Interviewer: What is the target, and where does the binder sit?

Designer: It is an ABM domain-containing protein from Hylemonella gracilis, possibly just one domain of it. The site spans a largely hydrophobic helix near the N-terminus, the loop after it, and helices and a strand near the C-terminus. The structures are models, and the effects on binding are computed estimates that no experiment has tested.

Interviewer: The target sequence is: MVKHAHTQTFLEKPMSLKQMILAATLSAGSLLGAGQAFAADAPPDIKESPNGEIAVVATLEVKSGSEADFEKISRMSIMCSRLEPGNVSFTIHKALDTSKPTYVMYEVWRTKAALQSHFFQPYTQALFGAFKQHLSAPPAMSFIAELTPAPRSKPAQTDPKVLAECR

The starting design, a 79-residue minibinder with two helices, is: MPLTDEERERLLEARAAALDREIQALVRIRREHGASFSAEQRDELFDAHKRAVTRYLRVNHELDQTRERLRRARGGGRR

In silico complex, binder last:
Amino acid sequence: MVKHAHTQTFLEKPMSLKQMILAATLSAGSLLGAGQAFAADAPPDIKESPNGEIAVVATLEVKSGSEADFEKISRMSIMCSRLEPGNVSFTIHKALDTSKPTYVMYEVWRTKAALQSHFFQPYTQALFGAFKQHLSAPPAMSFIAELTPAPRSKPAQTDPKVLAECR
Amino acid sequence: MPLTDEERERLLEARAAALDREIQALVRIRREHGASFSAEQRDELFDAHKRAVTRYLRVNHELDQTRERLRRARGGGRR
């Protein structure tokens, strides 16, 4: 029994989440030019919805010639997102009334926690990479609540091959 | 005193790379610690990630526009 094993206990306390977020910002160097953009662009928090459900609408303008590549990644995102237990619906639509390649995403999530979990999935991260690569403008995204929610039901997906593709 | 497009491109490239690193760090935080987070902590991390992604996509858009101006300037006067 070592009575002074505590000398190695000067390992720092685990960082708080706020400290970890700050460290991510500072160590990445993403505050470059902070005097102009950083303080002005804090988006509002997402409020709690009356029934707990949160829907997302996003308008996506795609670079001409990128449609096929964008749609391939989008189809994977659709398939994988619909497998999440918290997903009510997940759709991506191609606009029929513009000459520019325009898509509209519409998603419904059972809870804020389900939406939050979705944002951190590997296929969602890949979709954000597709936005960087293929969009001709930043996405216009809104978090919304249905005014008179319809009753919900959702069949379970159990195909192991499909589940493996979403990991 | 405005930046040249060449200077702007370099600064935007550095900002985009930094935001990419920040996003990856936030994803790691969720992966490594997220099972133990309270609802408030989940909200805090989600908001930080949403801000970083929003900035990242905005910066990359401005970078694309800057690069297009540079391409036009390099080719437009020679034709």

Take L26K+D43E. Binder Leu26 rests on target Ile21, while Asp43 forms a salt bridge with target Lys112 and a hydrogen bond with Gln116. Is the pair deleterious to binding?

Designer: Yes, it is predicted to be severely deleterious, and the variant has no reliable bound position. Lysine may put charge against a greasy surface, or the longer glutamate may misalign the polar contacts. The starting design remains the incumbent, our best so far.

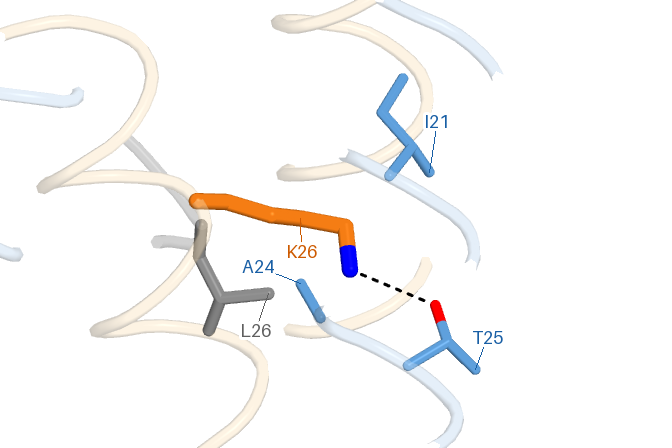
L26K near target Ile21, Ala24 and Thr25, with the old side chain gray, the new one orange and target residues blue. Throughout, dashed lines are the polar contacts of just the one model drawn; the text goes by what most predictions agree on, which may be fewer bonds.

Interviewer: Binder Leu45 nestles against target Leu17, Ile21 and Phe120. How should L45N rank against the incumbent?

Designer: Far below it in the predictions, with no dependable docking. Leucine links hydrophobic residues from both ends of the target chain. Asparagine is similar in size but polar, and probably sheds water there without finding hydrogen-bond partners.

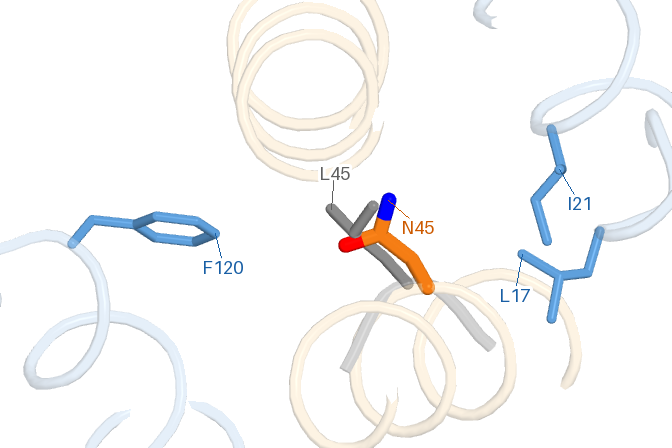
L45N amid target Leu17, Ile21 and Phe120.

Interviewer: Binder Phe37 touches target Leu17, and Leu57 meets target Phe131, Lys132 and Pro139. After F37Y+L57A, does binding go down?

Designer: Yes, predicted binding falls sharply and the placement becomes uncertain. Alanine probably leaves a gap where leucine sat, though the hydroxyl added at 37 could also contribute.

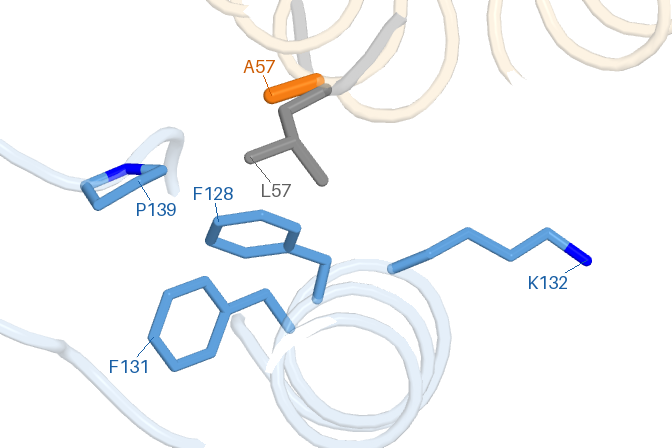
L57A overlaid on the incumbent's pose, near target Phe131, Lys132 and Pro139.

Interviewer: Binder Ala14 has no stable partner, while Phe46 lies against target Ile46, Gln116 and Phe119. Is A14I+F46V a gain, a loss or a wash?

Designer: A large predicted loss, without a convincing complex. I suspect valine, which is too short to replace the ring and less comfortable in a helix, but its effect isn't isolated.

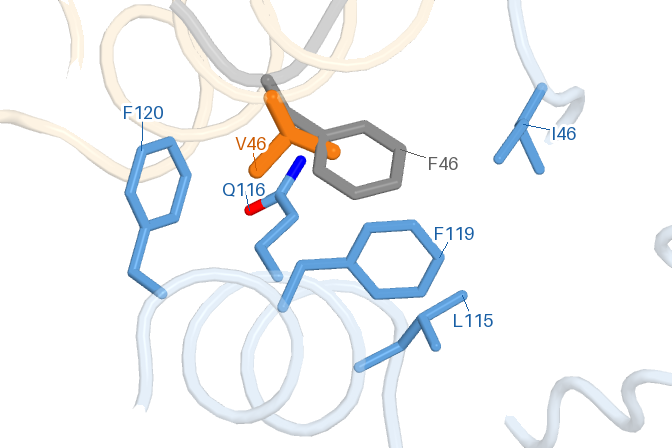
F46V overlaid on the incumbent's pose, near target Ile46, Gln116 and Phe119.

Interviewer: Binder Phe37 and Gln41 both contact target Leu17. Does F37A+Q41E harm binding?

Designer: Yes, heavily, according to the model, which cannot place the variant with confidence. Removing a ring and adding a charge could each make the surroundings less hospitable to that leucine.

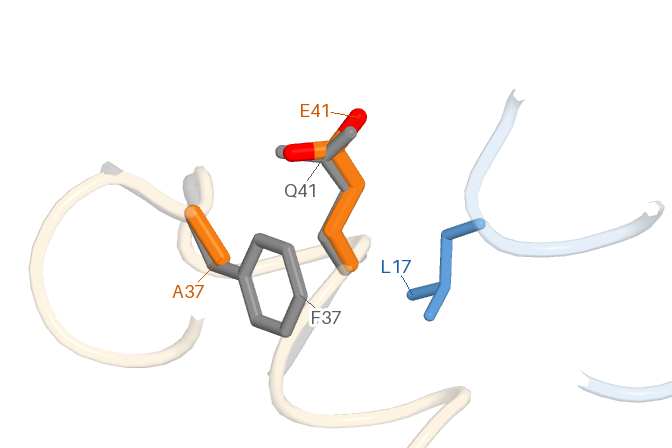
F37A+Q41E overlaid on the incumbent's pose, beside target Leu17.

Interviewer: Binder Leu11 makes no lasting contact, and Arg15 only grazes target Leu32, Gln36 and Ala37. Where does L11A+R15E rank?

Designer: Above the incumbent in predicted binding, so both changes carry forward. Neither new residue holds on to the target. Binder Arg58 trades its salt bridge with target Asp41 for contact with Pro138, but the contacts don't really explain the improvement.

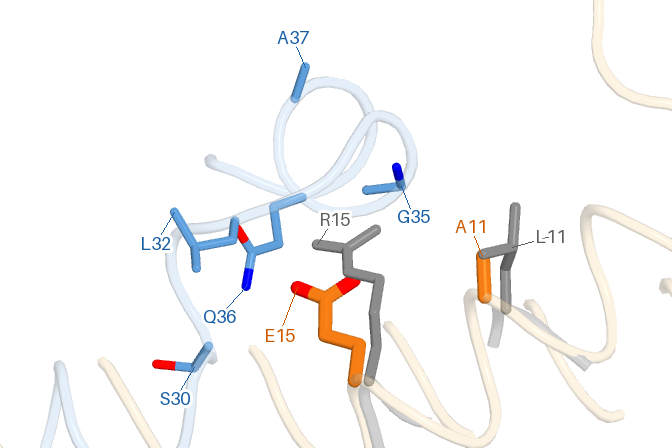
L11A+R15E, with target Leu32, Gln36 and Ala37.

Interviewer: Binder Ala18 touches target Ala28, and Phe46 sits against target Ile46, Gln116 and Phe119. Does binding drop with A18L+F46Y?

Designer: Yes, the model has it dropping steeply, with no settled binding position. Both changes add bulk at existing contacts, so crowding is plausible, as is a cost for burying tyrosine's hydroxyl.

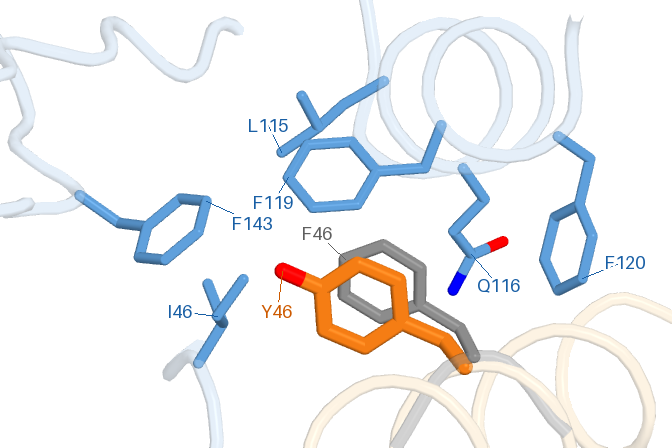
F46Y overlaid on the incumbent's pose, near target Ile46, Gln116 and Phe119.

Interviewer: Binder Arg55 brushes the target around Gly35 to Ala39, and Arg78 has no regular partner. R55D+R78P: gain, loss or wash?

Designer: A big computed loss. Neither new residue engages the target, and binder Val27, Glu44 and Arg51 lose contact with target Phe120, Ile21 and Ala42, respectively. Aspartate is a poor helix former and might unsettle the second helix, but the cause is unclear.

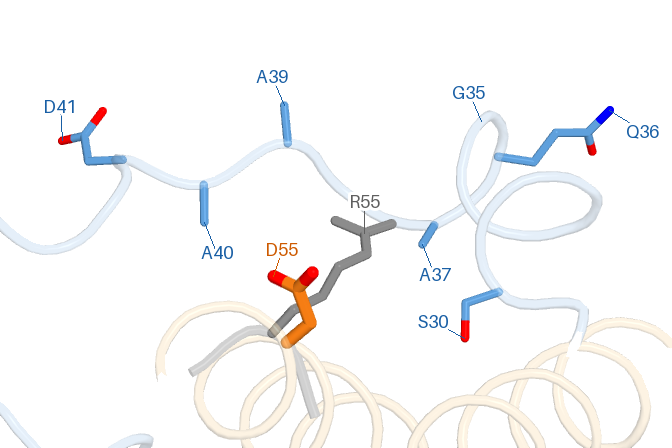
R55D near target Gly35, Gln36, Ala37 and Ala39.

Interviewer: Binder Tyr56 leans on target Lys132. Is Y56W deleterious?

Designer: No, it is predicted to be advantageous and joins the incumbent. Trp56 keeps Lys132 and also reaches target Phe128, so the broader ring probably covers more hydrophobic surface. Farther away, binder Glu15 picks up target Ala34 and Phe38.

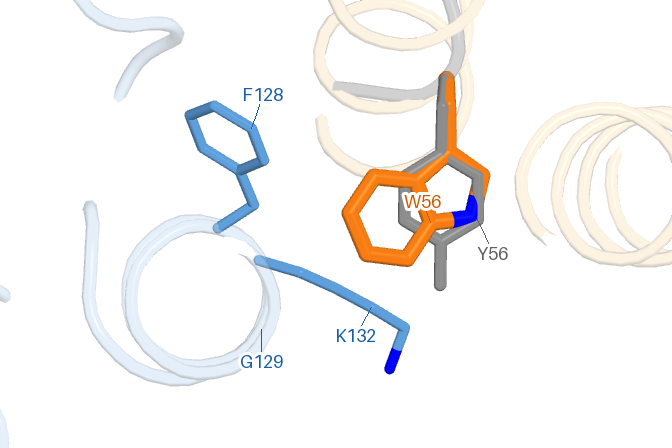
Y56W beside target Phe128, Gly129 and Lys132.

Interviewer: Binder Asp43 pairs with target Lys112 and Gln116. How does D43P compare with the incumbent?

Designer: It ranks far below in modelled binding, and no trustworthy pose emerges. Proline can form neither side-chain interaction and may also distort the helix.

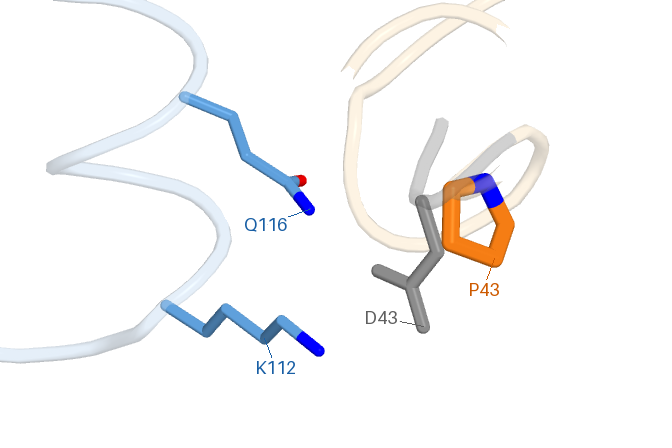
D43P overlaid on the incumbent's pose, near target Lys112 and Gln116.

Interviewer: Binder Glu15 now lies against target Ala34 and Phe38. After E15I, does binding weaken?

Designer: No, it is expected to stay about level, so Glu15 remains. Isoleucine makes no consistent contact, which suggests those loop contacts contribute little.

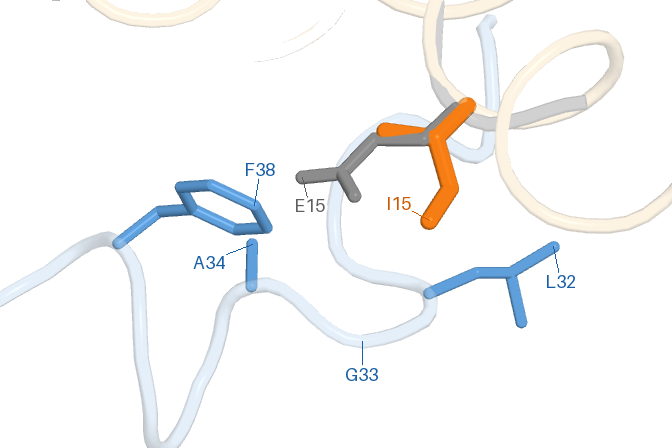
E15I near target Gly33, Ala34 and Phe38.

Interviewer: Binder Phe46 contacts target Ile46, Gln116 and Phe119. Arg55 rests on target Phe38 and hydrogen-bonds to its backbone. Is F46Y+R55K a gain, a loss or a wash?

Designer: A heavy predicted loss, with the docking unresolved. Both variants containing Tyr46 fare this way, which suggests its hydroxyl fits poorly, although it never appears alone.

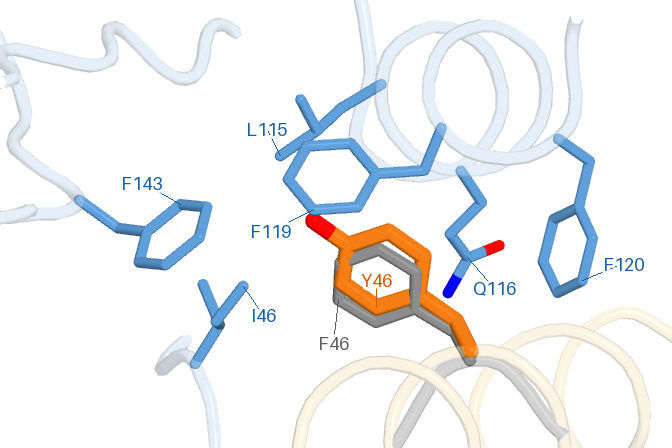
F46Y overlaid on the incumbent's pose, among target Ile46, Leu115, Phe119 and Phe120.

Interviewer: Binder Leu3 has no persistent contact, and Ala18 now sits against target Ser30. Does L3N+A18S hurt binding?

Designer: No, it is predicted to be roughly neutral, and the incumbent stays. Asn3 remains unengaged and Ser18 keeps Ser30, probably because serine is also small. Binder Glu15 and Arg55 let go of target Phe38 at no apparent cost.

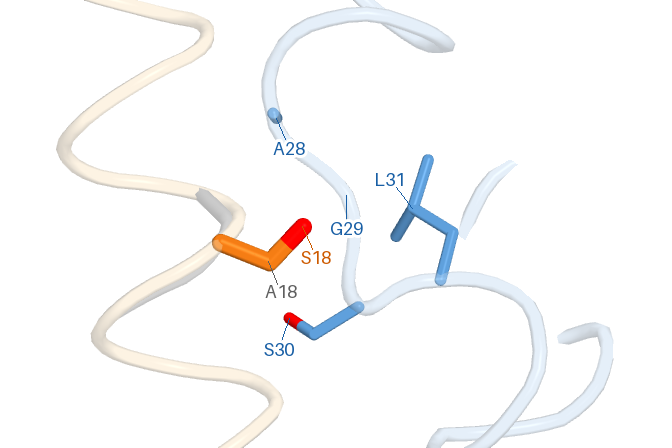
A18S beside target Ala28, Gly29 and Ser30.

Interviewer: Binder Glu15 touches target Ala34 and Phe38, while Arg58 skims target Pro138. Where does E15R+R58A rank?

Designer: About level with the incumbent in the predictions, so neither is kept. Arg15 finds no firm partner, and Ala58 still skims Pro138. Since arginine returns with little net effect, the earlier improvement is hard to credit to the charge at 15.

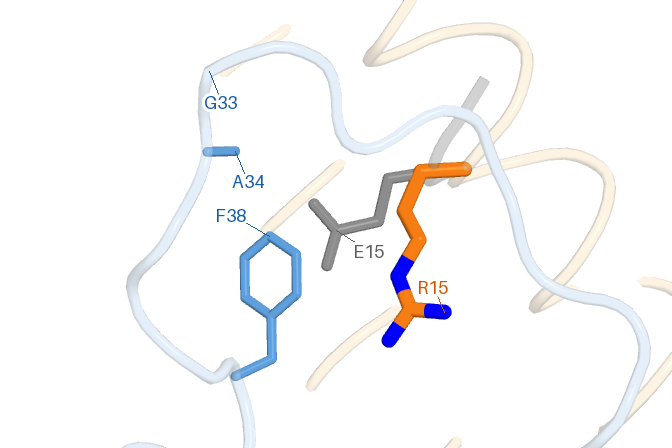
E15R near target Gly33, Ala34 and Phe38.

Interviewer: With F46L+R55I, the binder replaces the ring against target Ile46, Gln116 and Phe119, and the arginine bonded to target Phe38. Does binding go down?

Designer: Yes, predicted binding declines. Leu46 retains those partners and adds target Lys112 and Leu115, but Ile55 loses hold. Binder Asp43 gives up its hydrogen bond to target Gln116 and ends up near target Glu48, a like charge. Leucine may be a passable filler that shifts its neighbors, though either change could be responsible.

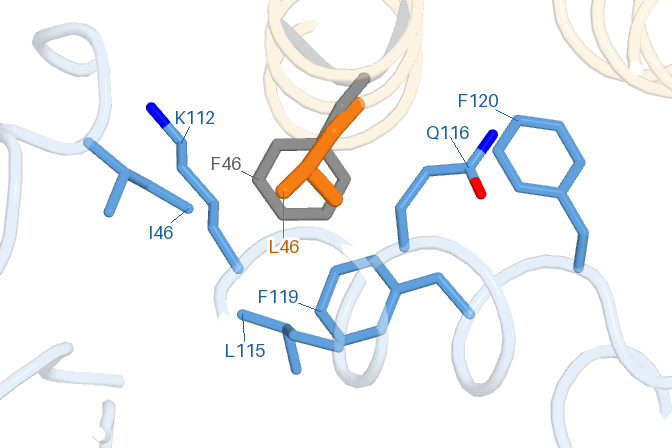
F46L among target Ile46, Lys112, Leu115, Gln116 and Phe119.

Interviewer: Binder Arg30 lies on target Phe120, and Lys50 on target Phe143. R30W+K50F: gain, loss or wash?

Designer: A predicted gain, and both changes enter the incumbent. Trp30 covers target Ser117 and Phe120, while Phe50 meets target Pro43, Pro44, Phe119, Met141 and Phe143. Rings probably suit these nonpolar surfaces better than flexible, charged side chains do. Phe50 gains more partners, but the credit belongs to the pair.

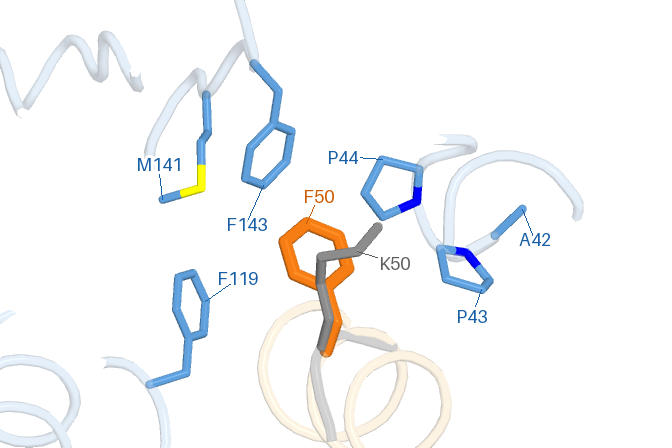
K50F among target Pro43, Pro44, Phe119, Met141 and Phe143.

Interviewer: Binder Ala11 just reaches target Ala34, and Glu22 hydrogen-bonds to target Thr25 and Ser30. Is A11S+E22Y deleterious?

Designer: No, it comes out about neutral in the model and isn't adopted. Ser11 has no steady partner, and Tyr22 lies against target Ala24 and Thr25. That packing may offset the lost hydrogen bonds, along with the contacts binder Ala18 and Leu19 lose to target Ser30, and Leu26 to target Ile21.

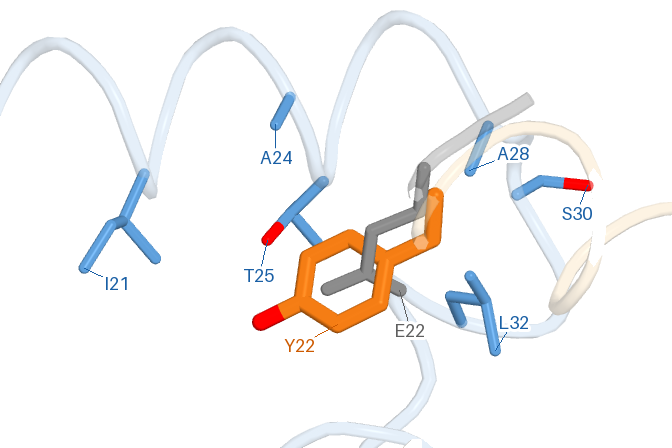
E22Y near target Ala24, Thr25 and Ser30.

Interviewer: Binder Arg42 touches target Ala113, and Arg55 now touches target Ala37 and Asp41. How should R42K+R55E rank?

Designer: Roughly level in predicted binding, leaving the incumbent in place. Both new residues make only glancing contacts, and binder Arg58 loses a salt bridge it had regained with target Asp41. Glutamate is tolerated here, so negative charge alone seems unlikely to explain the Asp55 variant.

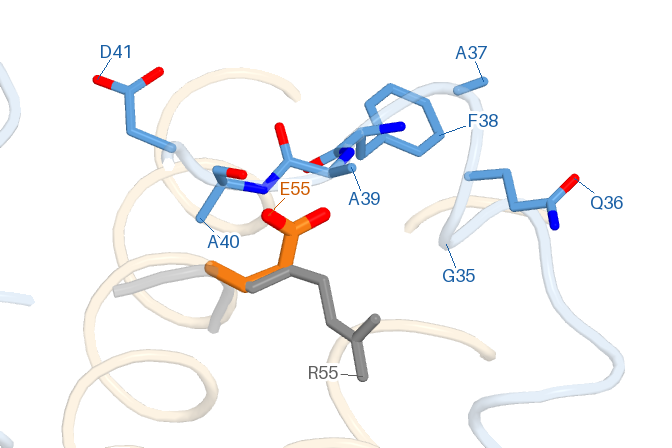
R55E near target Gly35, Phe38, Ala40 and Asp41.

Interviewer: Which design is best overall?

Designer: The one carrying L11A+R15E+R30W+K50F+Y56W. It is predicted to bind far better than the start, with a confidently modelled interface.

Its sequence is: MPLTDEERERALEAEAAALDREIQALVRIWREHGASFSAEQRDELFDAHFRAVTRWLRVNHELDQTRERLRRARGGGRR

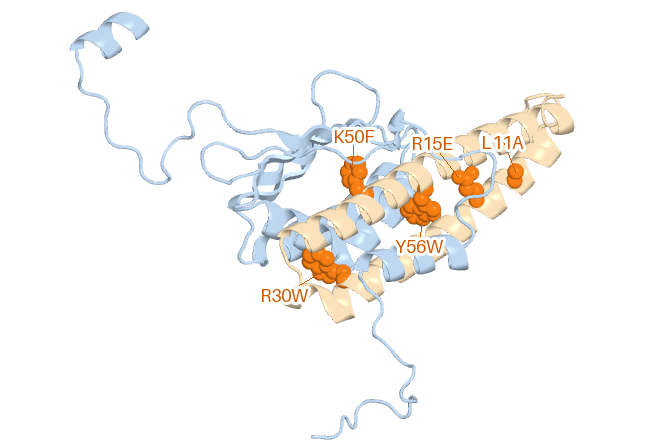
The final complex, with the target pale blue, the binder pale orange and side chains that differ from the start as orange spheres.

Interviewer: What does this target want from a binder?

Designer: The predictions favor broad hydrophobic coverage. That means binder Leu45 between target Ile21 and Phe120, phenylalanine at 46 against target Gln116 and Phe119, and tryptophan at 56 over target Phe128 and Lys132. They also favor Trp30 and Phe50 together, covering target Phe120 and the patch around Met141 and Phe143. Binder Leu26, Phe37 and Leu57 look worth keeping, though they are only changed in pairs.

Among polar contacts, the models favor aspartate at binder position 43, facing target Lys112 and Gln116. Binder positions 11, 15 and 22 appear more forgiving, and 18 accepts a small serine.

The predictions argue against a polar side chain at 45, proline at 43, and stripping bulk from the hydrophobic contacts. With less certainty, they also disfavor valine, leucine or tyrosine at 46 and aspartate at 55. Larger rings seem useful where nonpolar target surface lies within reach, while a site that is already filled may object to even one extra hydroxyl.